Engineer: The target is the bacteriocin immunity protein from Lactiplantibacillus fabifermentans, possibly one domain of it.
Target sequence: MRSEAKGIVRALYDDLSQAPVAGTADIMEVLGKVMQRLNDPDQSEVKIINRLAGYIAFTVFTNKIRFTKTQNLLVSQLMSAADNGLYQGNYGDKSWF
Starting antibody, VH and VL: VH: EVQLVESGGGLVQPGGSLRLSCAASGFDIDDYMIHWVRKAPGKGLEWVARILPQVGFARYADSVKGRFTISADTSKNTAYLQMNSLRAEDTAVYYCSRETSEPLAGFDYWGQGTLVTVSS VL: DIQMTQSPSSLSASVGDRVTITCRASQDISKYLAWYQEKPGKAPKLLIYSATSLQSGVPSRFSGSRSGTDFTLTISSLQPEDFATYYCQQDGDFLVTFGQGTKVEIK

Predicted starting complex, target first:
Amino acid sequence: MRSEAKGIVRALYDDLSQAPVAGTADIMEVLGKVMQRLNDPDQSEVKIINRLAGYIAFTVFTNKIRFTKTQNLLVSQLMSAADNGLYQGNYGDKSWF
Amino acid sequence: EVQLVESGGGLVQPGGSLRLSCAASGFDIDDYMIHWVRKAPGKGLEWVARILPQVGFARYADSVKGRFTISADTSKNTAYLQMNSLRAEDTAVYYCSRETSEPLAGFDYWGQGTLVTVSS
Amino acid sequence: DIQMTQSPSSLSASVGDRVTITCRASQDISKYLAWYQEKPGKAPKLLIYSATSLQSGVPSRFSGSRSGTDFTLTISSLQPEDFATYYCQQDGDFLVTFGQGTKVEIK
């Protein structure tokens, strides 16, 4: 059974592939890695999505990214799905994924 | 040129609610992390909440989680703090502030603060 | 969850003294530490960002340093306008915390 968060990650990845936005290359790479991690039943979805939310926020701010309206809606849905009590550490470190 | 102006403070009974506003000028709040920080009488600074308005990324201090909601209306260039289930320990001057253009580096502009008093 | 232990809680000093204030983080926060000055009735003023960088308009007598999880604010020659309360602030995990503050008083 696929979670709502996994579907949102896939939709965001696909939308960014079709409508590229400047400064999002690292986000695309991380989204791809997150999709793979979410296929592993031993991986904590809550931890992964919380880390992803922080990574996206850091990268949007750092790279001055301006998503399309559709992309912003998808990102906002991810932010709503994140549990803000569990994030740890290295905001911009894509190697965690 | 960069200004943040808080409003909406006042006297409220325990269990009550208030909504604070932070009107920004001289920059687009969509491009910055916006924070609320409070200072209670005789106490130090306490961070309350943050938001990145473009994407709705928000985080809260444990002391306010579940009771306070940070939000923004980018068309009005204004951030908000909805405070529910207020307690005496929420009595403080509330500042809104802007994070520097370098992420996580600190808060470079602050408003003058708005006083919230929670008392019977 | 990240605690900032700031010391001392207060100190007395004379104009011209070298003043050192320290903060220790309970875990690694990288360079994401700032120092603020607070005076009665005024909003805090950013002095140092990213542990060591001097904010625009702040006098060069202020400096910040980092060694691991230990951070230091130094005022090389204290001036009359520097009598204030100083705070460190970390943002290593999006859950910002401040040190408890250091009140610098005239001796």
């Amino acid at each position: 059974m696929r979670s709502e968060a996994k579907g949102i990650v896939r939709a965001l990845y696909d939308d960014l592939s079709q409508a590229p936005v400047a400064g999002t290359a690292d986000i695309m790479e991380v989204l791809g890695k997150v999709m793979q991690r979410l296929n592993d039943p031993d991986q904590s979805e809550v931890k992964i999505i919380n880390r992803l939310a922080g990574y996206i926020a850091f990268t949007v701010f750092t790279n001055k990214i301006r998503f399309t309206k559709t992309q912003n809606l998808l990102v906002s849905q991810l932010m709503s799905a994140a549990d803000n009590g569990l994030y740890q550490g290295n905001y911009g470190d894509k190697s965690w994924f | 040129e960069v200004q943040l102006v808080e409003s909406g403070g006042g006297l409220v009974q325990p269990g009550g609610s208030l909504r604070l506003s932070c009107a920004a000028s001289g920059f687009d709040i969509d491009d910055y992390m916006i924070h609320w920080v409070r200072k209670a009488p005789g106490k130090g600074l306490e961070w309350v909440a943050r938001i990145l308005p473009q994407v709705g990324f928000a985080r809260y201090a444990d002391s306010v989680k579940g009771r306070f909601t940070i939000s923004a209306d980018t068309s009005k260039n204004t951030a908000y703090l909805q405070m529910n289930s207020l307690r005496a320990e929420d009595t403080a001057v509330y500042y809104c502030s802007r994070e520097t253009s370098e992420p996580l580096a600190g808060f470079d502009y602050w408003g003058q603060g708005t006083l919230v008093t929670v008392s019977s | 969850d990240i605690q900032m232990t700031q010391s001392p809680s207060s100190l007395s000093a004379s104009v011209g003294d070298r003043v050192t204030i320290t903060c220790r983080a309970s875990q690694d926060i990288s360079k994401y530490l700032a120092w603020y000055q607070e005076k009665p009735g005024k909003a805090p003023k950013l002095l140092i960002y990213s542990a060591t960088s001097l904010q625009s308009g702040v006098p060069s007598r202020f400096s910040g340093s980092r060694s691991g999880t230990d951070f230091t604010l130094t005022i090389s020659s204290l001036q009359p306008e520097d009598f204030a309360t100083y705070y460190c602030q970390q943002d290593g995990d999006f859950l910002v915390t401040f040190g408890q503050g250091t009140k610098v008083e005239i001796k």
Every structure here, and every effect on binding, is computed from how a structure prediction model scores the interface; none is measured.

Engineer: The first design pairs two CDR-L3 mutations, VL G92Y and VL F94L, numbered by simple count along each chain. Gly92 only grazes target Gly89 and Tyr91, while Phe94 packs against target Gly54, Phe58, Tyr87 and Tyr91. With both in the binder, would the complex be more or less stable?

Analyst: Less stable, by prediction. Tyr92 now packs on target Gly89, but Leu94 keeps only target Tyr91 of the old Phe94 contacts. A likely reason is that leucine is smaller than phenylalanine and has no aromatic ring, though the pair can't be separated. The starting design stays the current lead.

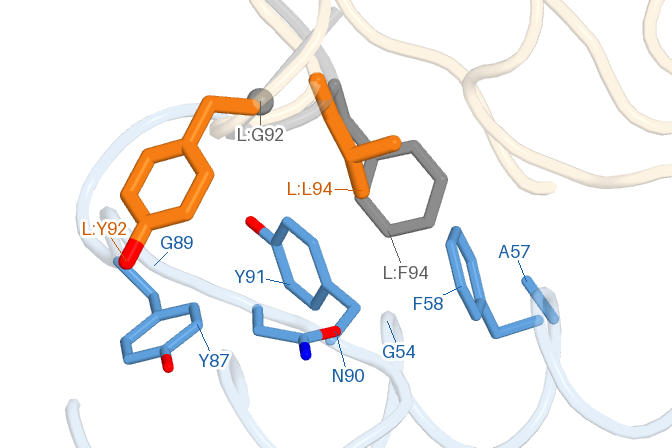
VL F94L and VL G92Y, old side chains in gray and new ones in orange, with target residues including Gly54, Phe58, Gly89 and Tyr91 in blue. The close-ups each come from a single predicted structure, whose polar contacts are dashed; the text follows the consensus of the predictions, so the two can differ.

Engineer: Next, in CDR-H1, VH D31W and VH Y32L. Asp31 forms a salt bridge with target Arg66, and Tyr32 sits lightly against target Phe61. Would this be considered an affinity-maturing change?

Analyst: No, it is predicted to erode affinity. Trp31 still packs on target Arg66 and Leu32 now packs on target Phe61, so contact isn't lacking. What has gone is a negative charge facing a positive one, which tryptophan can't replace; that may be the cost. The current lead is unchanged.

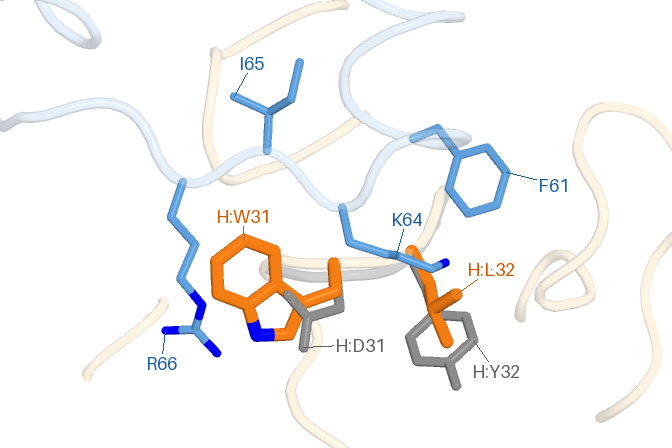
VH D31W and VH Y32L beside target Phe61, Lys64, Ile65 and Arg66.

Engineer: Now CDR-H2, with VH F57M and VH R59Y. Phe57 packs on target Ala53, Ala57 and Met79, and Arg59 on target Asn84. Is this variant a stronger binder than the current lead, or a weaker one?

Analyst: A weaker one, as modelled. Met57 keeps target Ala57 and Met79 but drops Ala53, while Tyr59 still packs on Asn84. Losing the flat aromatic ring at 57 may matter, but R59Y came along with it, so that is only a suspicion. The starting design is still the one to beat.

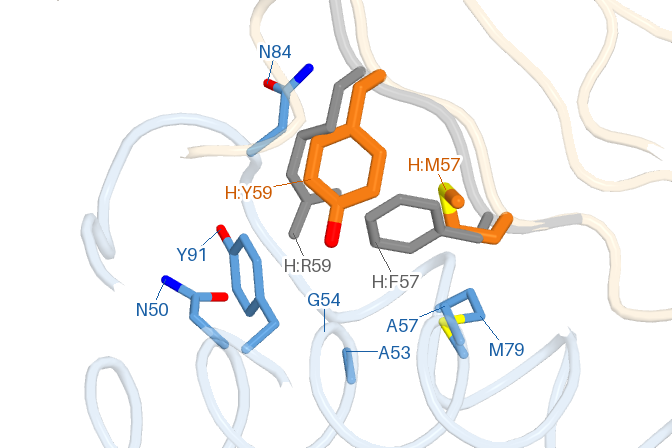
VH F57M and VH R59Y with target residues including Ala53, Ala57, Met79 and Asn84.

Engineer: Three mutations together: VH V55H and VH A58T in CDR-H2, and VL L95N in CDR-L3. Val55 packs on target Phe67, Val75 and Met79, and its backbone hydrogen-bonds to target Ser76. Ala58 and Leu95 both lie just within reach of target Asn84. How would binding shift?

Analyst: It would probably weaken, and by a large margin. The model can't place this variant on the target with any confidence, so there are no new contacts to read. One plausible cause is the polar histidine put where valine met greasy side chains, though three changes were made at once. None is carried forward.

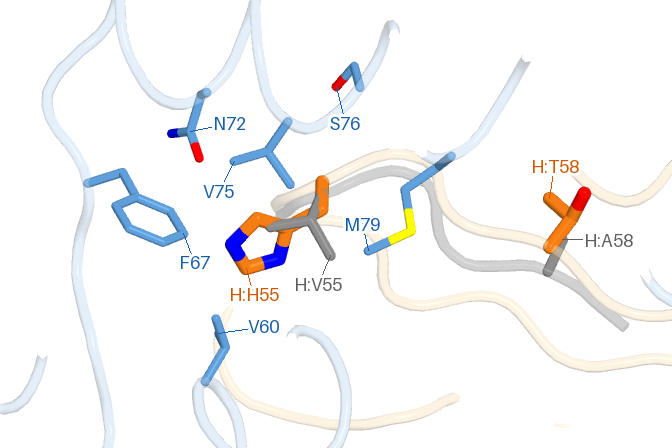
VH V55H and VH A58T, the variant laid onto the earlier design's pose, near target Val60, Phe67, Val75, Ser76 and Met79.

Engineer: Back to Phe57, this time as VH F57L, together with VH L52I. Leu52 packs on target Ala57 and Val60; Phe57 has the contacts I gave before. Help or hurt?

Analyst: Hurt, and badly, according to the prediction. Again the model finds no placement it trusts, so the contacts can't explain why. Both replacements are still hydrophobic, so greasiness alone doesn't seem to be enough; the lost bulk and ring at 57 may count, but L52I could be responsible too. The current lead holds.

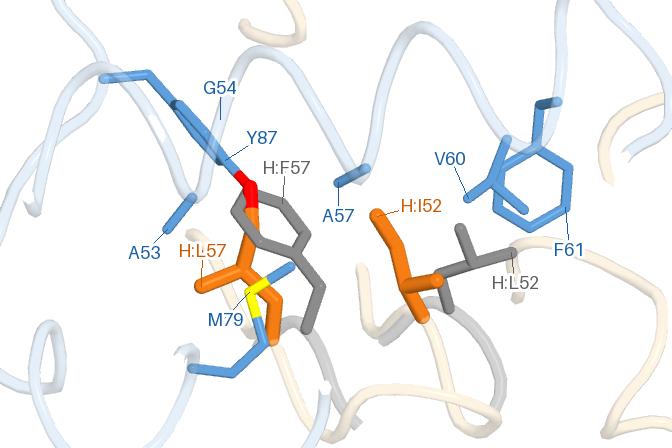
VH F57L and VH L52I with target residues including Ala53, Ala57, Val60 and Met79.

Engineer: Now VH D28Q in CDR-H1 with VH S101A in CDR-H3. Asp28 forms a salt bridge with target Arg66, and the backbone of Ser101 hydrogen-bonds to target Lys64. More stable or less?

Analyst: About equally stable, by prediction. Gln28 has no lasting contact with the target, and Ala101 only brushes Phe61 and Lys64. Asp30 and Asp31 are still there to face Arg66, which may be why losing the charge at 28 costs so little. With no gain, the starting design remains the lead.

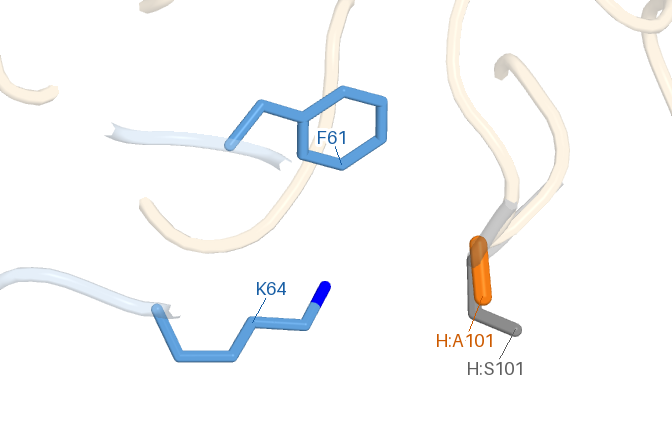
VH S101A beside target Phe61 and Lys64.

Engineer: In CDR-L3, VL D91T and VL F94Y. Asp91 has no lasting target contact, and Phe94 fills the spot between target Gly54, Phe58, Tyr87 and Tyr91. Would this mature affinity?

Analyst: No, the prediction is that it erodes affinity. Tyr94 stays on target Gly54, Phe58 and Tyr91 but loses Tyr87, and Thr91 touches nothing steadily. Tyrosine keeps the ring, so perhaps its added hydroxyl suits this greasy spot less well; D91T may also contribute. Neither mutation is kept.

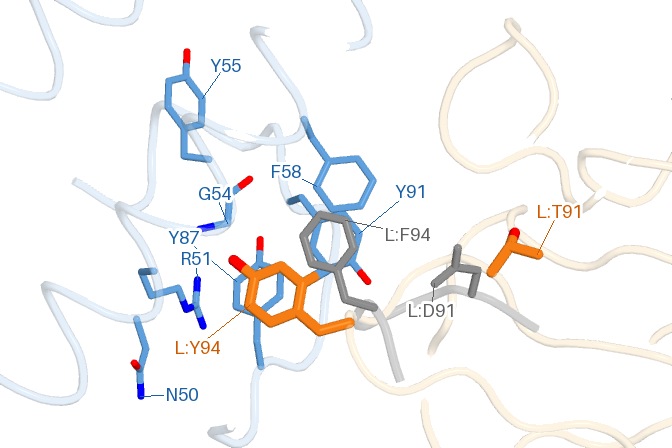
VL F94Y and VL D91T with target residues including Gly54, Phe58, Tyr87 and Tyr91.

Engineer: VH D28E and VH G56M. Asp28 has its salt bridge to target Arg66, and Gly56, in CDR-H2, just reaches target Met79. Stronger binder or weaker?

Analyst: Neither; it is expected to bind equivalently. Glu28 keeps the charge but makes no steady contact, while Met56 gains packing on target Ser76. The salt bridge at 28 again looks dispensable, with the caveat that G56M could be masking a small loss. The lead doesn't change.

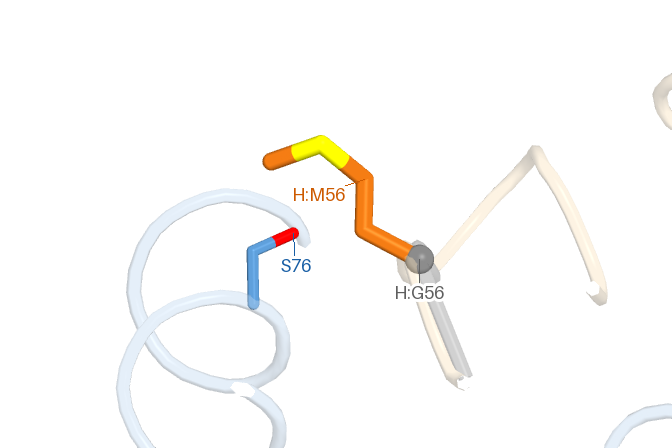
VH G56M beside target Ser76.

Engineer: Position 55 again, now as VH V55I, with VH E99D in CDR-H3. Val55 packs on target Phe67, Val75 and Met79, and Glu99 packs on target Phe61. How would binding shift?

Analyst: It would probably strengthen. Ile55 packs on target Ala57, Val60, Phe67 and Val75 and keeps the backbone hydrogen bond to Ser76, while Asp99 just grazes Phe61. The extra carbon on isoleucine plausibly fills more of this hydrophobic patch, though E99D could share the credit. Both mutations are carried forward, and this design becomes the current lead.

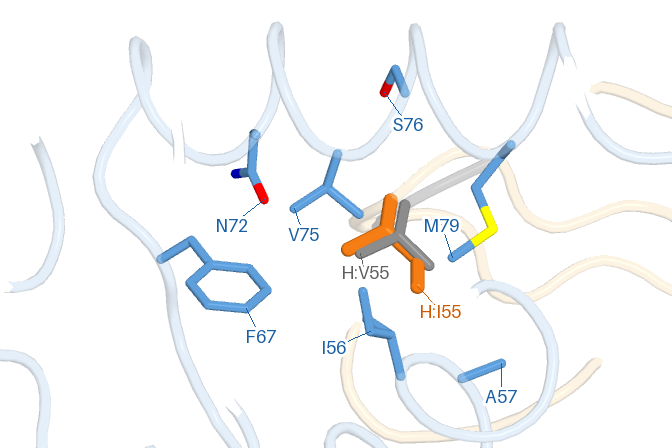
VH V55I with target residues including Ala57, Phe67, Val75, Ser76 and Met79.

Engineer: On that new lead, VL G92Y returns, now with VL D93R. Gly92 lies near target Gly89, and Asp93 lightly touches target Tyr87 and Tyr91. Help or hurt?

Analyst: Neither, really, by prediction. Tyr92 shifts to a light touch on target Asn90, and Arg93 brushes Tyr87, Gln88 and Tyr91. Neither long side chain finds a firm partner, which fits the flat result. The lead with Ile55 and Asp99 stands.

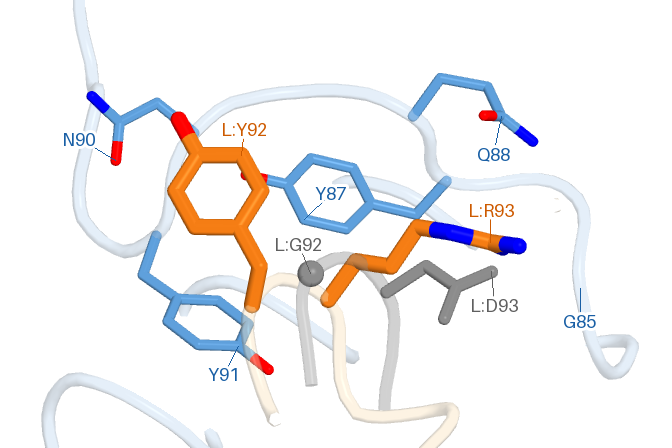
VL D93R and VL G92Y with target residues including Tyr87, Gln88, Asn90 and Tyr91.

Engineer: Two neighbors in CDR-H3: VH P103G and VH L104P. Pro103 packs on target Phe58 and Phe61, and Leu104 on target Phe58. More stable or less?

Analyst: More stable, as modelled. Gly103 merely skims target Phe61 and Thr62, but Pro104 packs on both Phe58 and Tyr91. In VL, Tyr32 now packs on target Tyr91, and the backbone of Asp91 hydrogen-bonds to it. Moving the proline may reshape the loop and let VL settle closer, but that is a guess, and the two changes can't be told apart. Both are kept in a new current lead.

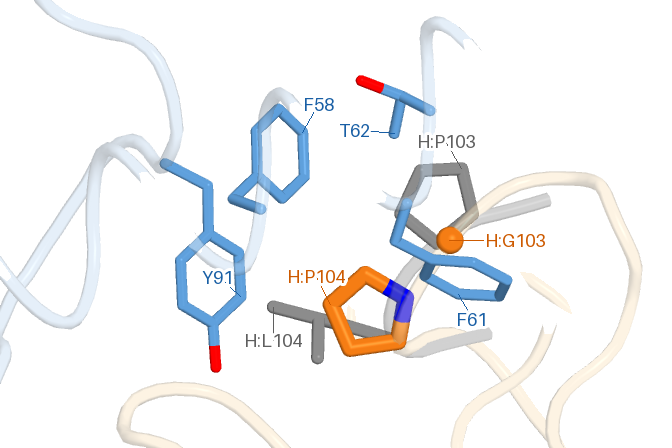
VH L104P and VH P103G beside target Phe58, Phe61, Thr62 and Tyr91.

Engineer: VH Y32Q joins a second try at VL F94L. VH Tyr32 is lightly against target Phe61. Phe94 packs on target Gly54, Phe58, Tyr87 and Tyr91, and its backbone now hydrogen-bonds to Tyr91. Affinity-maturing?

Analyst: No, the model predicts a large loss of affinity. Leu94 holds on to target Gly54 and Tyr91 but gives up Phe58, Tyr87 and the backbone hydrogen bond; Gln32 still only grazes Phe61. As before, the smaller, ringless leucine seems a poor stand-in for phenylalanine, though Y32Q may add to the damage. The lead is unchanged.

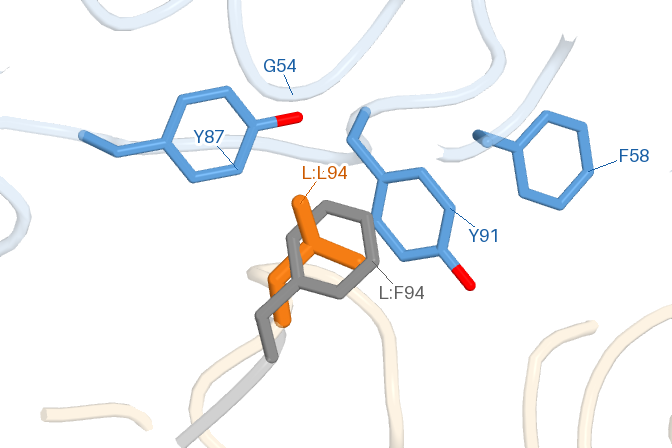
VL F94L with target Gly54, Phe58, Tyr87 and Tyr91.

Engineer: Three at once: VH G56N, VH T100V in CDR-H3, and VL D93R again. Gly56 lies near target Ser76 and Met79, Thr100 near target Phe61, and the backbone of Asp93 hydrogen-bonds to target Tyr91. Stronger or weaker?

Analyst: A stronger binder, by prediction. Arg93 packs on target Tyr87, its side chain hydrogen-bonds to the backbone of Gly89, and its own backbone keeps the bond to Tyr91. Asn56 and Val100 touch the target as lightly as before. The arginine's long polar reach is the likeliest contributor, but it isn't isolated here. All three mutations go forward in the new lead.

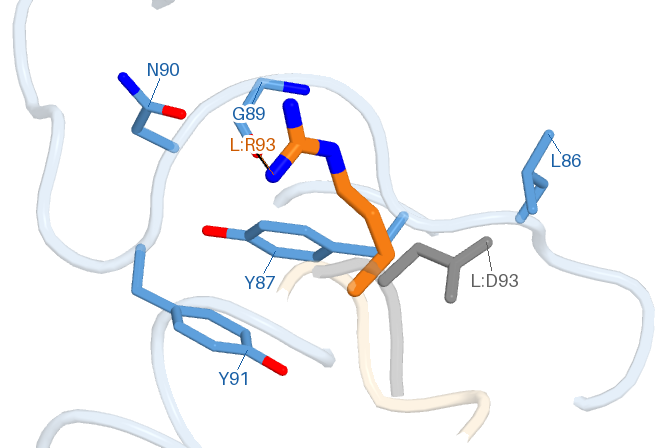
VL D93R with target residues including Tyr87, Gly89, Asn90 and Tyr91.

Engineer: VH I55D with VL G92R. Ile55 packs on target Ala57, Val60, Phe67, Val75 and Met79, with its backbone bonded to Ser76; Gly92 grazes target Gly89 and Tyr91. How would binding shift?

Analyst: It would likely weaken, and severely. The model has no trustworthy placement for this variant, so no contacts can be compared. A charged aspartate in a hydrophobic patch is a reasonable suspect, although G92R may also do harm. The current lead stays.

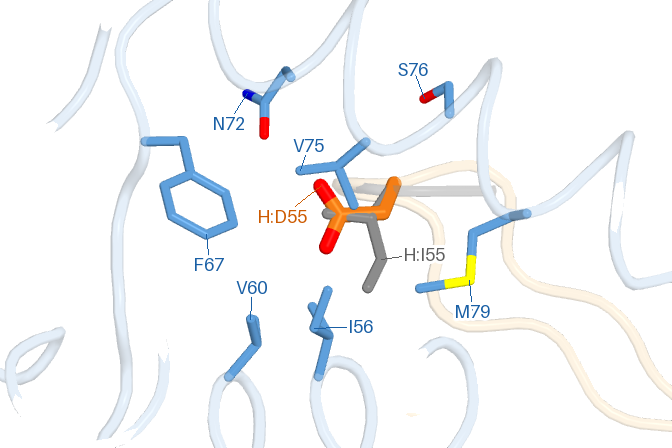
VH I55D, the variant laid onto the earlier design's pose, near target Val60, Phe67, Val75, Ser76 and Met79.

Engineer: In VL, Y32G in CDR-L1 and D91N in CDR-L3. Tyr32 packs on target Phe58 and Tyr91, and Asp91 hydrogen-bonds to Tyr91 through both backbone and side chain. Help or hurt?

Analyst: Hurt, with a large predicted loss. Gly32 and Asn91 both end up without steady target contact. VH Met33 and Arg50 pick up packing on target Phe58, but that evidently doesn't make up for it. Glycine has no side chain to cover the two aromatic residues, which probably accounts for part of the loss. Neither mutation is adopted.

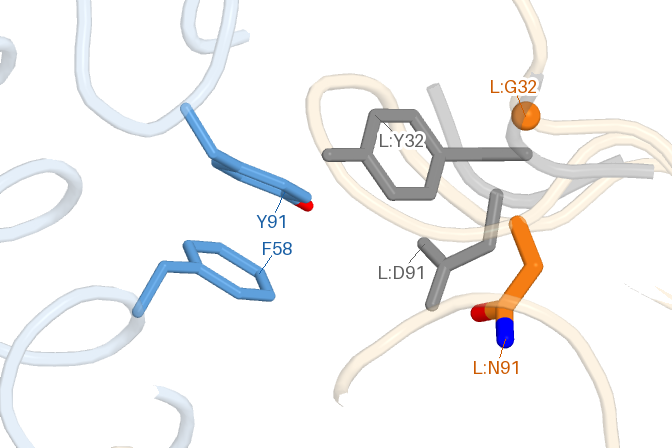
VL Y32G and VL D91N beside target Phe58 and Tyr91.

Engineer: VL G92L and VL R93L. Gly92 just touches target Gly89 and Tyr91; Arg93 packs on Tyr87 and hydrogen-bonds to Gly89 and Tyr91. More stable or less?

Analyst: Much less stable, by prediction. Leu93 packs on target Tyr87, Gln88 and Tyr91, yet both hydrogen bonds are gone, and Leu92 only grazes Gly89. Leucine's side chain can't hydrogen-bond as arginine's does, which may explain some of the drop; G92L may explain the rest. The lead remains.

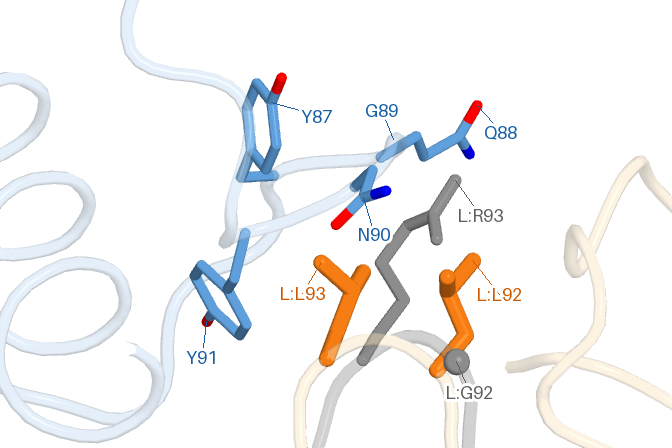
VL R93L and VL G92L with target residues including Tyr87, Gln88, Gly89 and Tyr91.

Engineer: VH V100R, VL Y32L and VL G92N. Val100 lies lightly against target Phe61, VL Tyr32 packs on target Phe58 and Tyr91, and Gly92 skims Gly89 and Tyr91. Would this mature affinity?

Analyst: No, it is predicted to erode affinity heavily. Leu32 only brushes target Asn90, Asn92 grazes Tyr87 and Tyr91, and Arg100 still just touches Phe61. Arg93, though unmutated, loses its hydrogen bonds to Gly89 and Tyr91. Losing the aromatic ring at VL 32 is a likely contributor, but three changes share the blame. All three are dropped.

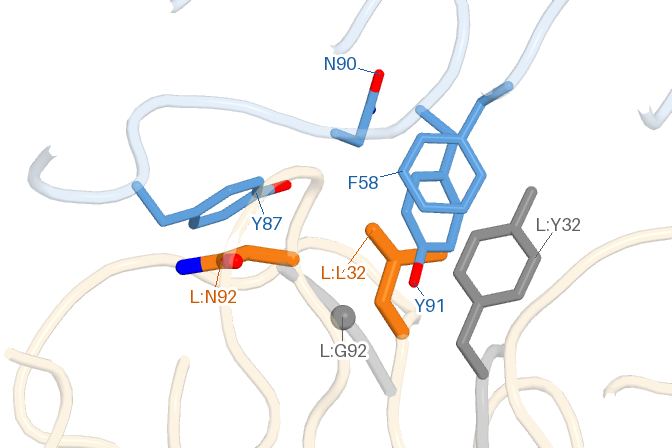
VL Y32L and VL G92N beside target Phe58, Tyr87, Asn90 and Tyr91.

Engineer: So which design is the overall best?

Analyst: The one that gained VH G56N, VH T100V and VL D93R. It also carries VH V55I, E99D, P103G and L104P, and it is predicted to bind far better than the start.
Final VH and VL: VH: EVQLVESGGGLVQPGGSLRLSCAASGFDIDDYMIHWVRKAPGKGLEWVARILPQINFARYADSVKGRFTISADTSKNTAYLQMNSLRAEDTAVYYCSRDVSEGPAGFDYWGQGTLVTVSS VL: DIQMTQSPSSLSASVGDRVTITCRASQDISKYLAWYQEKPGKAPKLLIYSATSLQSGVPSRFSGSRSGTDFTLTISSLQPEDFATYYCQQDGRFLVTFGQGTKVEIK

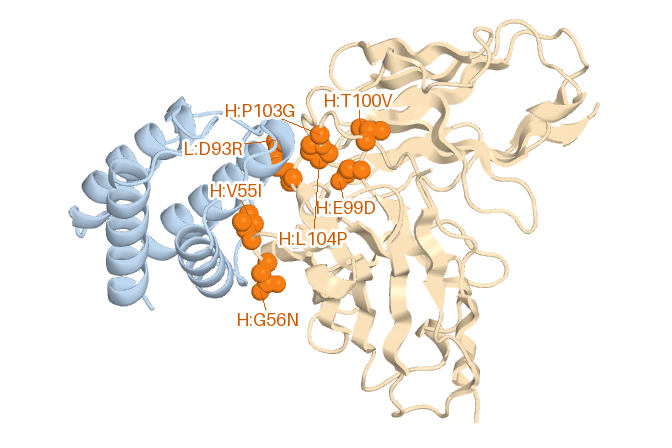
The whole final complex, target in pale blue and binder in pale orange, with the side chains that differ from the start as orange spheres.

Engineer: What does this target want from a binder?

Analyst: The predictions favor a greasy side chain at VH 55, facing target Ala57, Val60, Phe67, Val75 and Met79. Isoleucine is in the best design, while the variants with histidine or aspartate there fell far behind. Nearby, VH Phe57 is best left alone: methionine and leucine both came with losses, each alongside another mutation.

Aromatic side chains suit the area around target Phe58 and Tyr91. Every design that replaced VL Phe94 scored worse, even with tyrosine, and both that replaced VL Tyr32 did far worse, always with other changes present. VH Gly103 and Pro104 are favored as a pair.

Target Arg66 calls for negative charge. VH Asp31 looks worth keeping, since the one design without it did worse, but Asp28 seems replaceable.

At VL 93, arginine can hydrogen-bond to the backbone of target Gly89, although it brought no gain when paired with G92Y. Leucine there, with G92L, went badly. VL Gly92 is safest as glycine: no replacement came with a gain, and most came with losses.

What to avoid, then, is polarity or charge at VH 55, shrinking the aromatic residues, and bulk at VL 92. Most of these mutations were tested in company, so single changes would be the way to settle which ones matter.